A binder for this site on a HEPN domain-containing protein from Gammaproteobacteria faces a mixed chemical problem. The helical surface sets aromatic rings, which are best shielded from water, among lysines, arginines and serines, which need water or polar partners.

Target sequence: MLMSIAPDDLLSNAKRLCEGKQEFDWRCAASKAYYAAYHQCKVAAETLPEPPYDSKAMGVHDTLIKKFSTQSDLKFKSIGFMLREAKRIRKKADYDIDDLFEQWEAKETIKWAEKILAKLIE

The starting design is an 87-residue minibinder: SEYRQLLDEDELQKAMRRLRRAFRRKARERGRGEISDETEENVMTLIFVILTQGPDAPDEEALEELEEVIGEEGAEELLEEIEEEMR

Predicted starting complex, target first:
């Protein structure tokens, strides 16, 4: 099956939007950067053990974070932490429209995404 | 036990911000005025794991790394502050 876009396409688009001049560009940049990391993590997670008992319902993002953060290897724990940090900023970018969103927040999300992608290939 | 069952997202974020400041303060007190990004990320990963999975979740290696950065006494103090956030 041919894919329409790849995670690298999302990250490249995020970086271009981050250099825009409008807050909307920066919000979109954060969202795209998170999505780039999320999808690559989702693929990598297919080879990881399932987390221990889950006594509460969780959405797909939190489930993915937990799958990484519960691994014994620090590399995977760090990916879980960084993915959560990126998710938080993406949530603000997408939903907190009454709050100010600044360019540095988009840059931070891109930085997290880049670190996650680098850790996944170590 | 006096630990809360769960921190919500806002509580977790605020706790992590306070604990990051506490970590940096303890590192400065030990004469470590500049901590590498990777070292801080590892410590913040440790804090995150404890806050979301409990005080027994980190392995011994992660706790030893914390002790190397802020000393044994500093690590004990930070772990107590983490427990306080969970109450």
């Amino acid at each position: 099956m041919l894919m329409s876009i790849a995670p690298d396409d999302l990250l490249s688009n995020a970086k271009r939007l981050c250099e825009g001049k409008q807050e909307f560009d920066w919000r979109c940049a954060a969202s795209k950067a998170y999505y780039a990391a999320y999808h690559q993590c989702k693929v990598a997670a297919e080879t990881l053990p399932e987390p221990p008992y889950d006594s509460k319902a969780m959405g797909v993002h939190d489930t993915l974070i937990k799958k990484f953060s519960t691994q014994s290897d620090l590399k995977f724990k760090s990916i879980g932490f960084m993915l959560r940090e990126a998710k938080r900023i993406r949530k603000k970018a997408d939903y907190d429209i009454d709050d100010l969103f600044e360019q540095w927040e988009a840059k931070e999300t891109i930085k997290w995404a880049e670190k996650i992608l680098a850790k996944l290939i170590e | 036990s006096e630990y809360r069952q769960l921190l919500d997202e806002d509580e977790l974020q605020k706790a992590m911000r306070r604990l990051r400041r506490a970590f940096r303060r303890k590192a400065r007190e030990r004469g470590r005025g500049e901590i590498s990004d990777e070292t801080e990320e590892n410590v913040m990963t440790l804090i995150f794991v404890i806050l979301t999975q409990g005080p027994d979740a980190p392995d011994e290696e992660a706790l030893e790394e914390l002790e190397e950065v802020i000393g044994e006494e500093g690590a004990e103090e930070l772990l107590e502050e983490i427990e306080e956030e969970m109450r």

Every structure and outcome here comes from computation, and none has been measured. Each variant makes one substitution in the incumbent, the best binder so far, and is compared with it.

## Variant 1

How does Q13M, which trades an amide for a thioether in the binder's first helix, fare?

Prediction: It comes out behind the starting design. Binder Gln13 hydrogen-bonds to target Arg84 and Arg88 and lies against Arg88. Methionine keeps the packing but loses the hydrogen bonds, which probably explains the setback.

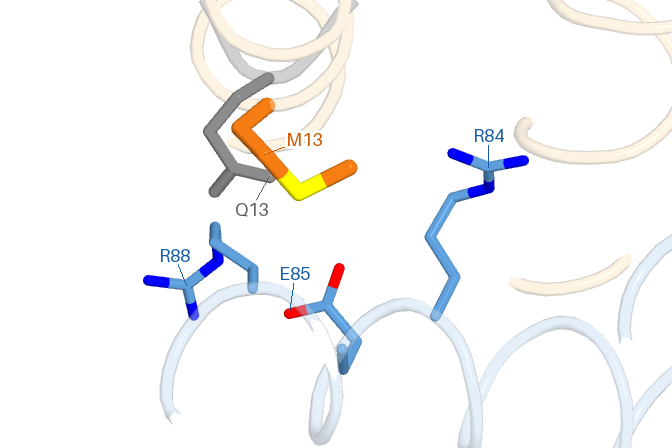
Q13M beside target Arg84, Glu85 and Arg88, with the old side chain gray, the new one orange and target residues blue. The close-ups each come from a single predicted structure, whose polar contacts are dashed; the text counts only contacts that most of the models share.

## Variant 2

What follows when M16Y puts an aromatic ring on the first helix?

Prediction: The variant comes out far behind. Binder Met16 rests on target Phe81, whereas the tyrosine version cannot be placed reliably on the target. A flexible chain may fit against Phe81 where a rigid ring cannot.

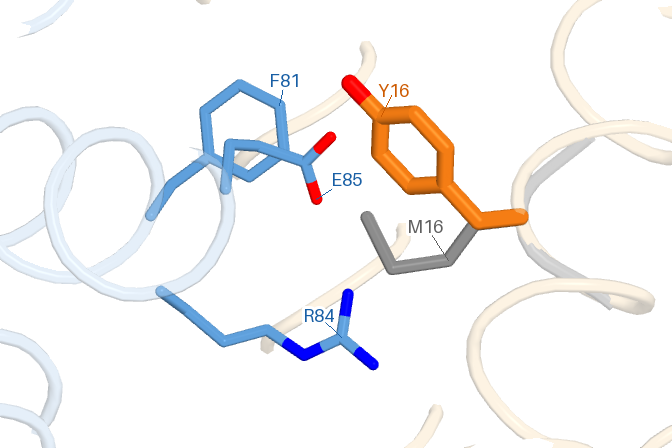
M16Y overlaid on the incumbent's pose, near target Phe81, Arg84 and Glu85.

## Variant 3

In the second helix, T45I replaces a hydroxyl with an ethyl group. What is the effect?

Prediction: Isoleucine comes out far behind. Binder Thr45 sits against target Lys77 and Ser78, and after the substitution no dependable complex emerges. Both residues are beta-branched, so the added bulk or the missing hydroxyl is the likelier cause.

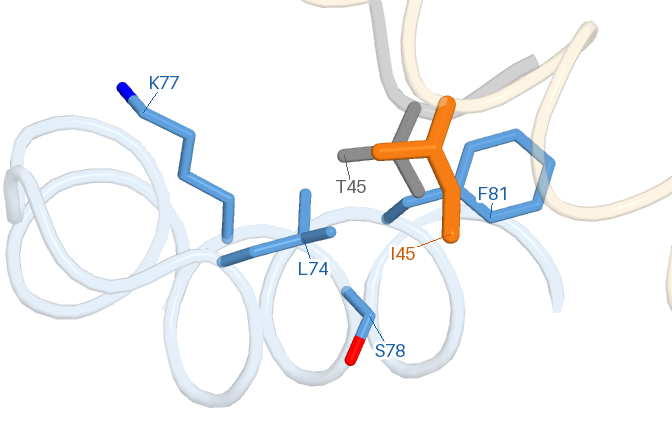
T45I with target Leu74, Lys77, Ser78 and Phe81.

## Variant 4

Where does L12A, trimming a first-helix side chain to a methyl, leave the design?

Prediction: It ends up far behind. Binder Leu12 lies against target Arg84, while the alanine variant has no convincing docked position. Arginine offers a hydrocarbon stem as well as a charge, and alanine is probably too short to cover it.

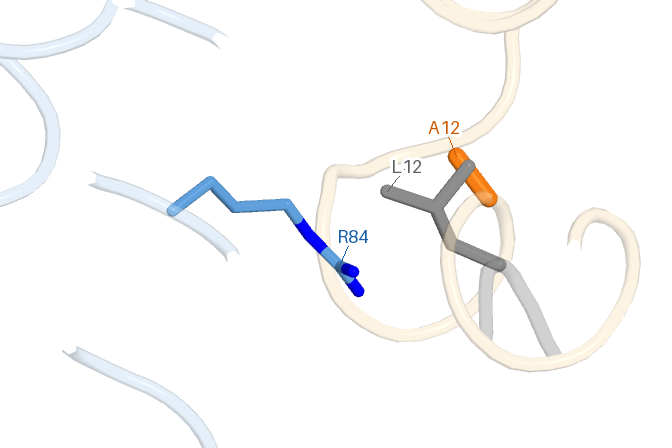
L12A overlaid on the incumbent's pose, beside target Arg84.

## Variant 5

F48W enlarges an aromatic side chain on the second helix. How does it compare?

Prediction: Tryptophan comes out ahead, and this variant becomes the incumbent. Binder Phe48 contacts target Phe81 and Arg84. Trp48 keeps these and also reaches Ile65, Ser69 and Gly80. Because glycine has no side chain, it plausibly leaves a hollow that the broader indole fills.

Elsewhere, binder Glu38 gains a salt bridge to target Lys119, and binder Ala57 a backbone hydrogen bond to target Lys77. Binder Glu9 loses its backbone hydrogen bond to target Arg84 but also escapes the like charge of target Asp62. These shifts may contribute too.

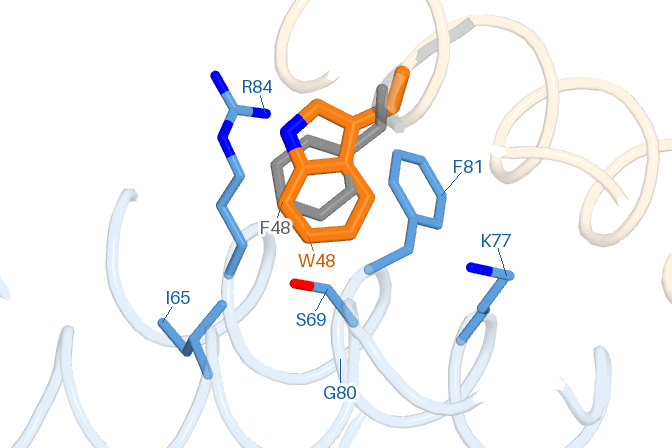
F48W among target Ile65, Ser69, Lys77, Gly80, Phe81 and Arg84.

## Variant 6

With Trp48 carried forward, what does T45N, a polar exchange in the second helix, do?

Prediction: It puts the design far behind. In this incumbent, binder Thr45 nestles among target Leu74, Lys77, Ser78 and Phe81. With asparagine the binder's placement becomes uncertain, suggesting that polarity cannot stand in for threonine's compact shape.

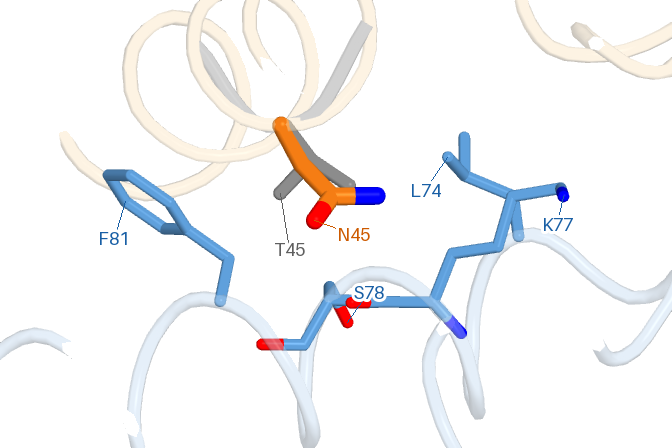
T45N overlaid on the incumbent's pose, with target Leu74, Lys77, Ser78 and Phe81.

## Variant 7

How does the first-helix substitution L12A fare now that the binder has Trp48?

Prediction: Again it comes out far behind. The leucine that covers target Arg84 is gone, and no reliable complex is modelled. Trp48 touches the same arginine but apparently cannot compensate.

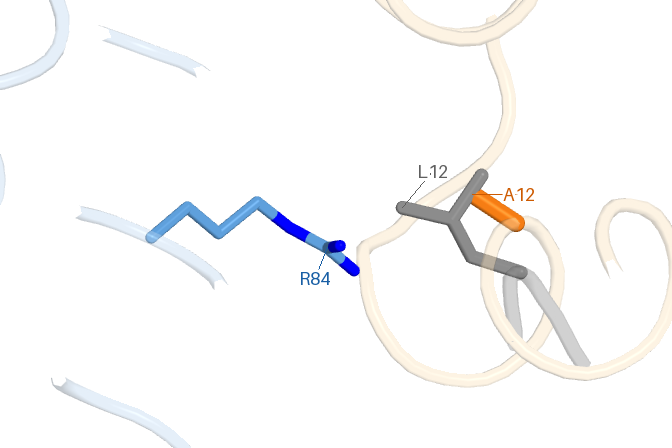
L12A overlaid on the incumbent's pose, next to target Arg84.

## Variant 8

D59N removes a negative charge from a binder loop. What happens?

Prediction: The variant comes out about level, and the incumbent stays. Binder Asp59 only grazes target Ser72, whereas asparagine hydrogen-bonds to that residue's backbone. A bond at the rim may gain little because it replaces one to water.

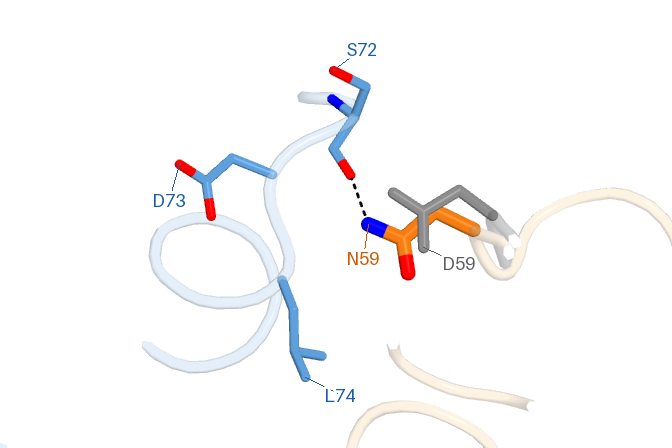
D59N near target Ser72, Asp73 and Leu74.

## Variant 9

What comes of T45F, which adds a phenyl ring to the second helix?

Prediction: This design falls far behind. Threonine's packing against target Leu74, Lys77, Ser78 and Phe81 gives way to an unresolved arrangement. As with isoleucine and asparagine, the side chain may simply be too large for the space.

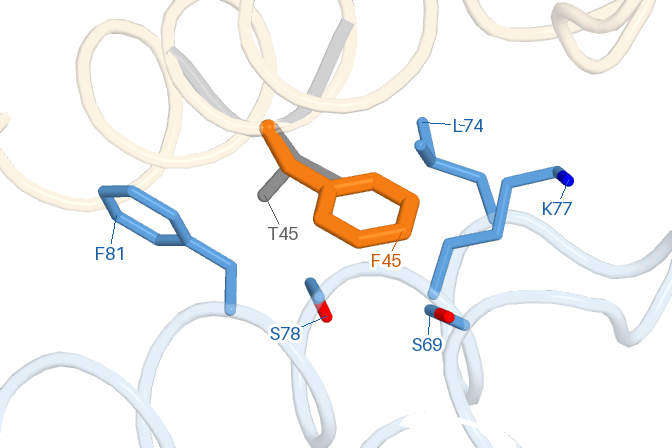
T45F overlaid on the incumbent's pose, among target Ser69, Leu74, Lys77, Ser78 and Phe81.

## Variant 10

How does the binder respond to an imidazole in its loop, through D59H?

Prediction: It comes out roughly even, so Asp59 remains. Aspartate's glancing contact with target Ser72 disappears, and histidine finds no lasting partner. Binder Glu61 now touches target Leu74 but nears the like-charged Asp73, while binder Ala57 loses its bond to target Lys77. These changes may offset one another.

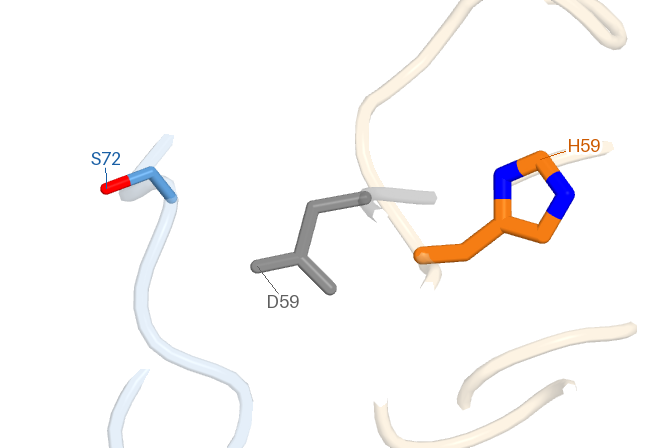
D59H beside target Ser72.

## Variant 11

L12K gives the first helix a long, positively charged side chain. Where does it finish?

Prediction: Lysine comes out far behind. Leucine offers target Arg84 a nonpolar surface, whereas the lysine variant settles into no trustworthy position. Charge repulsion is plausible, though the alanine results suggest that losing leucine's packing could be enough.

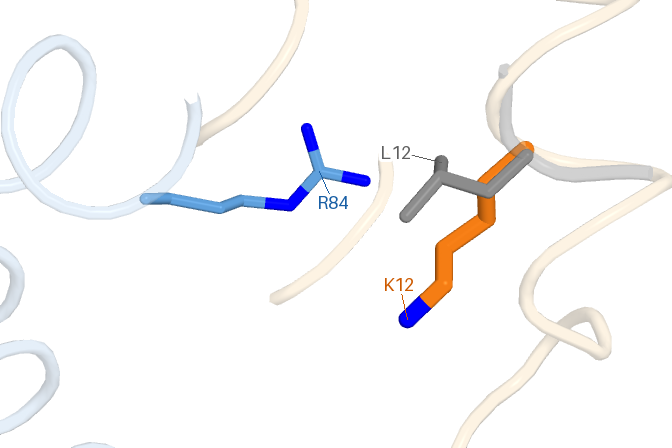
L12K overlaid on the incumbent's pose, by target Arg84.

## Variant 12

What is the result of E9W, exchanging a first-helix carboxylate for an indole?

Prediction: The variant lands far behind. Binder Glu9 forms a salt bridge with target Arg84, and with tryptophan the complex is no longer well defined. An indole can stack on arginine, but here it seems a poor replacement for the charge pair.

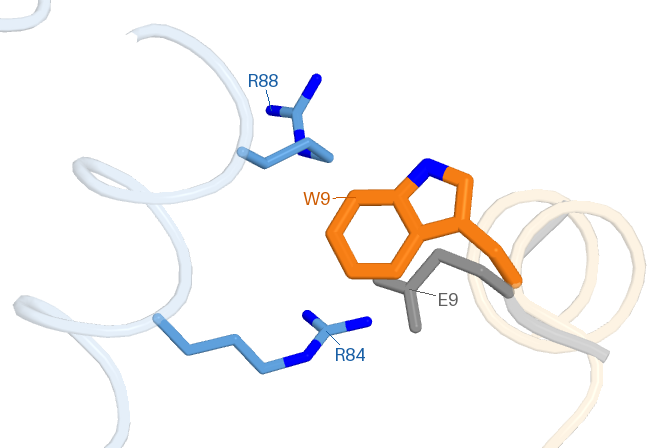
E9W overlaid on the incumbent's pose, with target Arg84 and Arg88.

## Variant 13

On the second helix, Q53F swaps an amide for a phenyl ring. How does that turn out?

Prediction: Phenylalanine comes out far behind. Binder Gln53 hydrogen-bonds to the backbone and side chain of target Ser69. The ring can do neither, which may be why no credible bound arrangement appears.

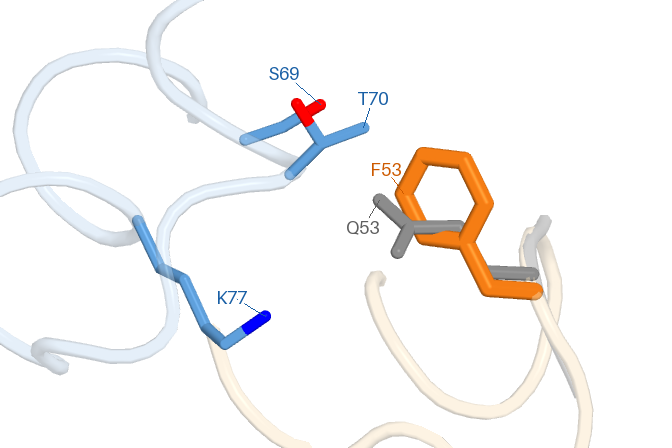
Q53F overlaid on the incumbent's pose, near target Ser69, Thr70 and Lys77.

## Variant 14

What if Q53N shortens that side chain by one methylene?

Prediction: The design comes out behind. Like glutamine, Asn53 bonds to the backbone and side chain of target Ser69, and it adds target Lys66, so the local bonds do not explain the result. However, binder Asp37 loses its salt bridge to target Lys115, and binder Thr45 its contact with target Leu74. The shorter reach may shift the binder.

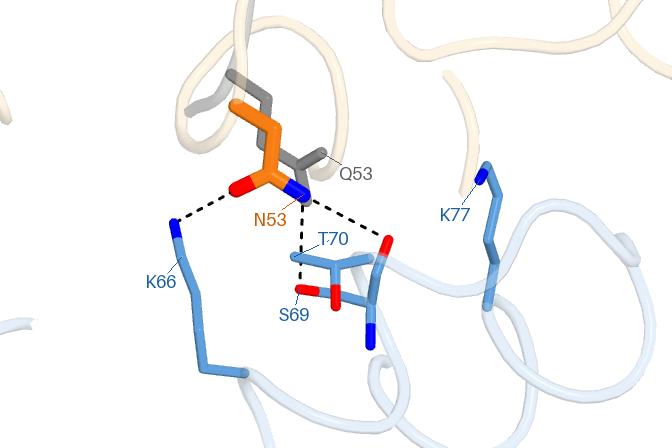
Q53N with target Lys66, Ser69, Thr70 and Lys77.

## Variant 15

And how does Q53T, offering a hydroxyl at the same position, compare?

Prediction: Threonine finishes far behind. Glutamine's bonds to target Ser69 vanish, and threonine, probably too short, makes no persistent contact. Binder Gln13 gains a hydrogen bond to target Glu85, but binder Glu41 leaves target Trp112 and binder Ala57 loses its bond to target Lys77.

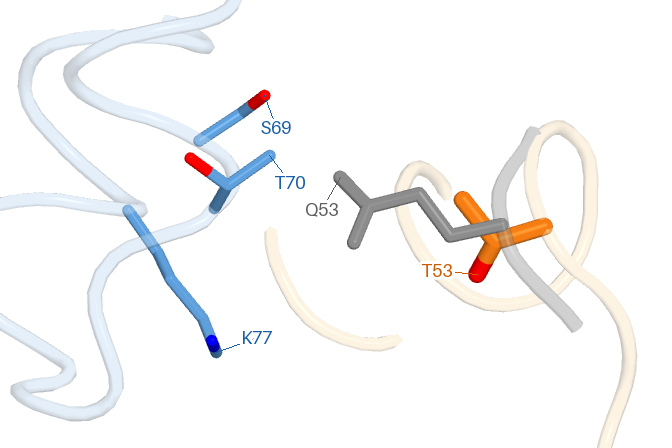
Q53T near target Ser69, Thr70 and Lys77.

## Variant 16

M16F exchanges one nonpolar side chain for another on the first helix. What follows?

Prediction: It comes out far behind. Both residues touch target Phe81, and the only contact lost is the bond from binder Ala57 to target Lys77, which hardly explains so large a drop. Taken with M16Y, it suggests that a rigid ring fits poorly, with or without a hydroxyl.

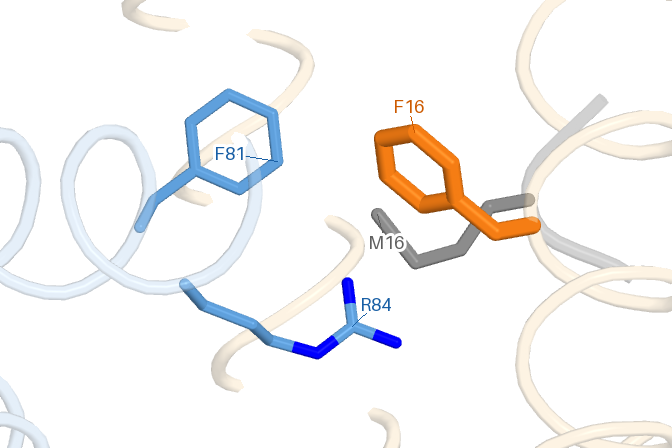
M16F beside target Phe81 and Arg84.

## Variant 17

How does E65D, shortening an acidic residue in the binder's third helix, fare?

Prediction: Aspartate comes out behind. Binder Glu65 merely brushes target Leu74, and Asp65 has no stable contact, so the interface offers little explanation. Aspartate's lower helix propensity is one possibility.

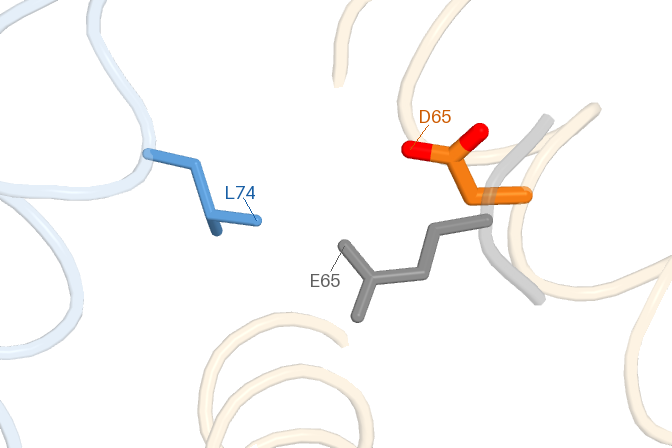
E65D with target Leu74.

## Variant 18

What does the same shortening do in the second helix, as E41D?

Prediction: This variant comes out ahead and takes over as the incumbent. Binder Glu41 lies against target Trp112 and Lys115 and forms a salt bridge with the lysine. Asp41 keeps the bridge and the Trp112 contact but no longer packs along Lys115. No new contact accounts for the gain, though a shorter chain may give up less freedom when pairing.

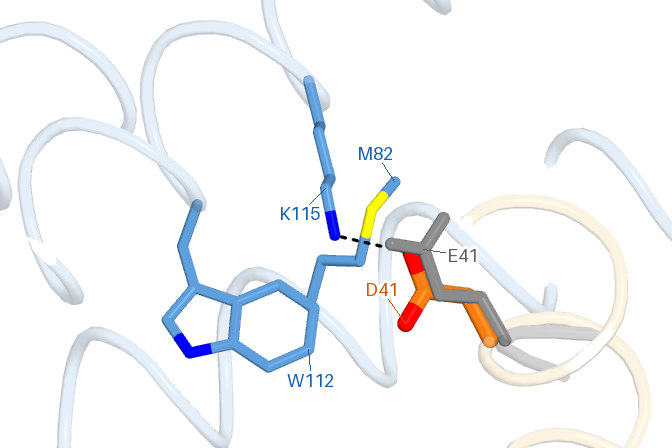
E41D near target Met82, Trp112 and Lys115.

## Variant 19

With Asp41 and Trp48 in place, E34R reverses a charge in a binder loop. What is the outcome?

Prediction: The two designs come out about level, and Glu34 is retained. Neither glutamate nor arginine engages the target consistently, so the charge is probably too remote to matter.

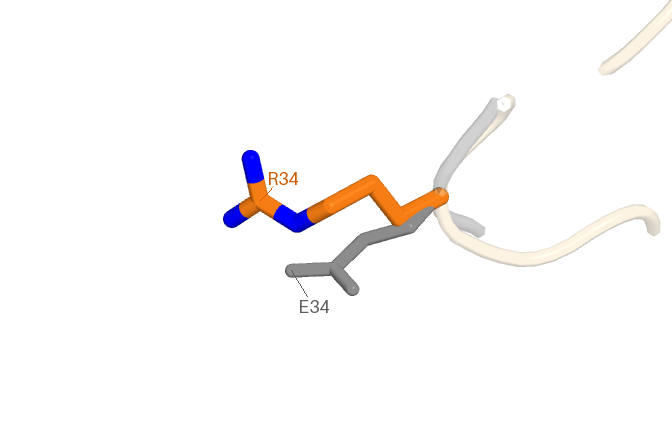
E34R, with no target residue close enough to be drawn.

## What the target asks of a binder

The best design overall carries F48W and E41D. It comes out far ahead of the starting design in the prediction, and its interface is modelled with confidence.

Final sequence: SEYRQLLDEDELQKAMRRLRRAFRRKARERGRGEISDETEDNVMTLIWVILTQGPDAPDEEALEELEEVIGEEGAEELLEEIEEEMR

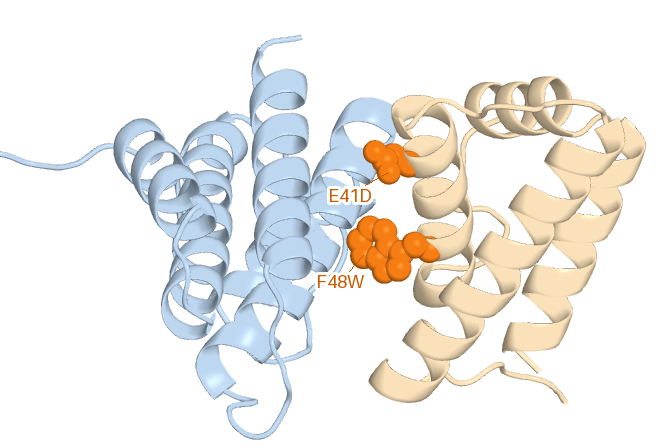
The whole final complex, with the target pale blue, the binder pale orange and the side chains that differ from the start as orange spheres.

The predictions favor a closely fitted core around target Phe81. On the binder, this means a broad tryptophan at position 48 that extends toward target Ile65 and Gly80, a flexible methionine at 16 and a compact threonine at 45. Binder Met44 also joins this core, although no variant tests it.

Around the core, they favor matching both the polar and nonpolar parts of target Arg84, using the binder's Glu9 for charge, Leu12 for packing and Gln13 for hydrogen bonding. Target Ser69 is best served by an amide with glutamine's reach at binder position 53. Target Lys111, Lys115 and Lys119 meet an acidic patch of binder Asp37, Glu38 and Asp41, with aspartate preferred over glutamate at 41.

The predictions argue against aromatic rings at binder positions 9, 16, 45 and 53, larger residues at 45, alanine or lysine at 12, methionine at 13, and shorter side chains at 53 or 65. The loop substitutions tried at 34 and 59 make little difference to predicted binding.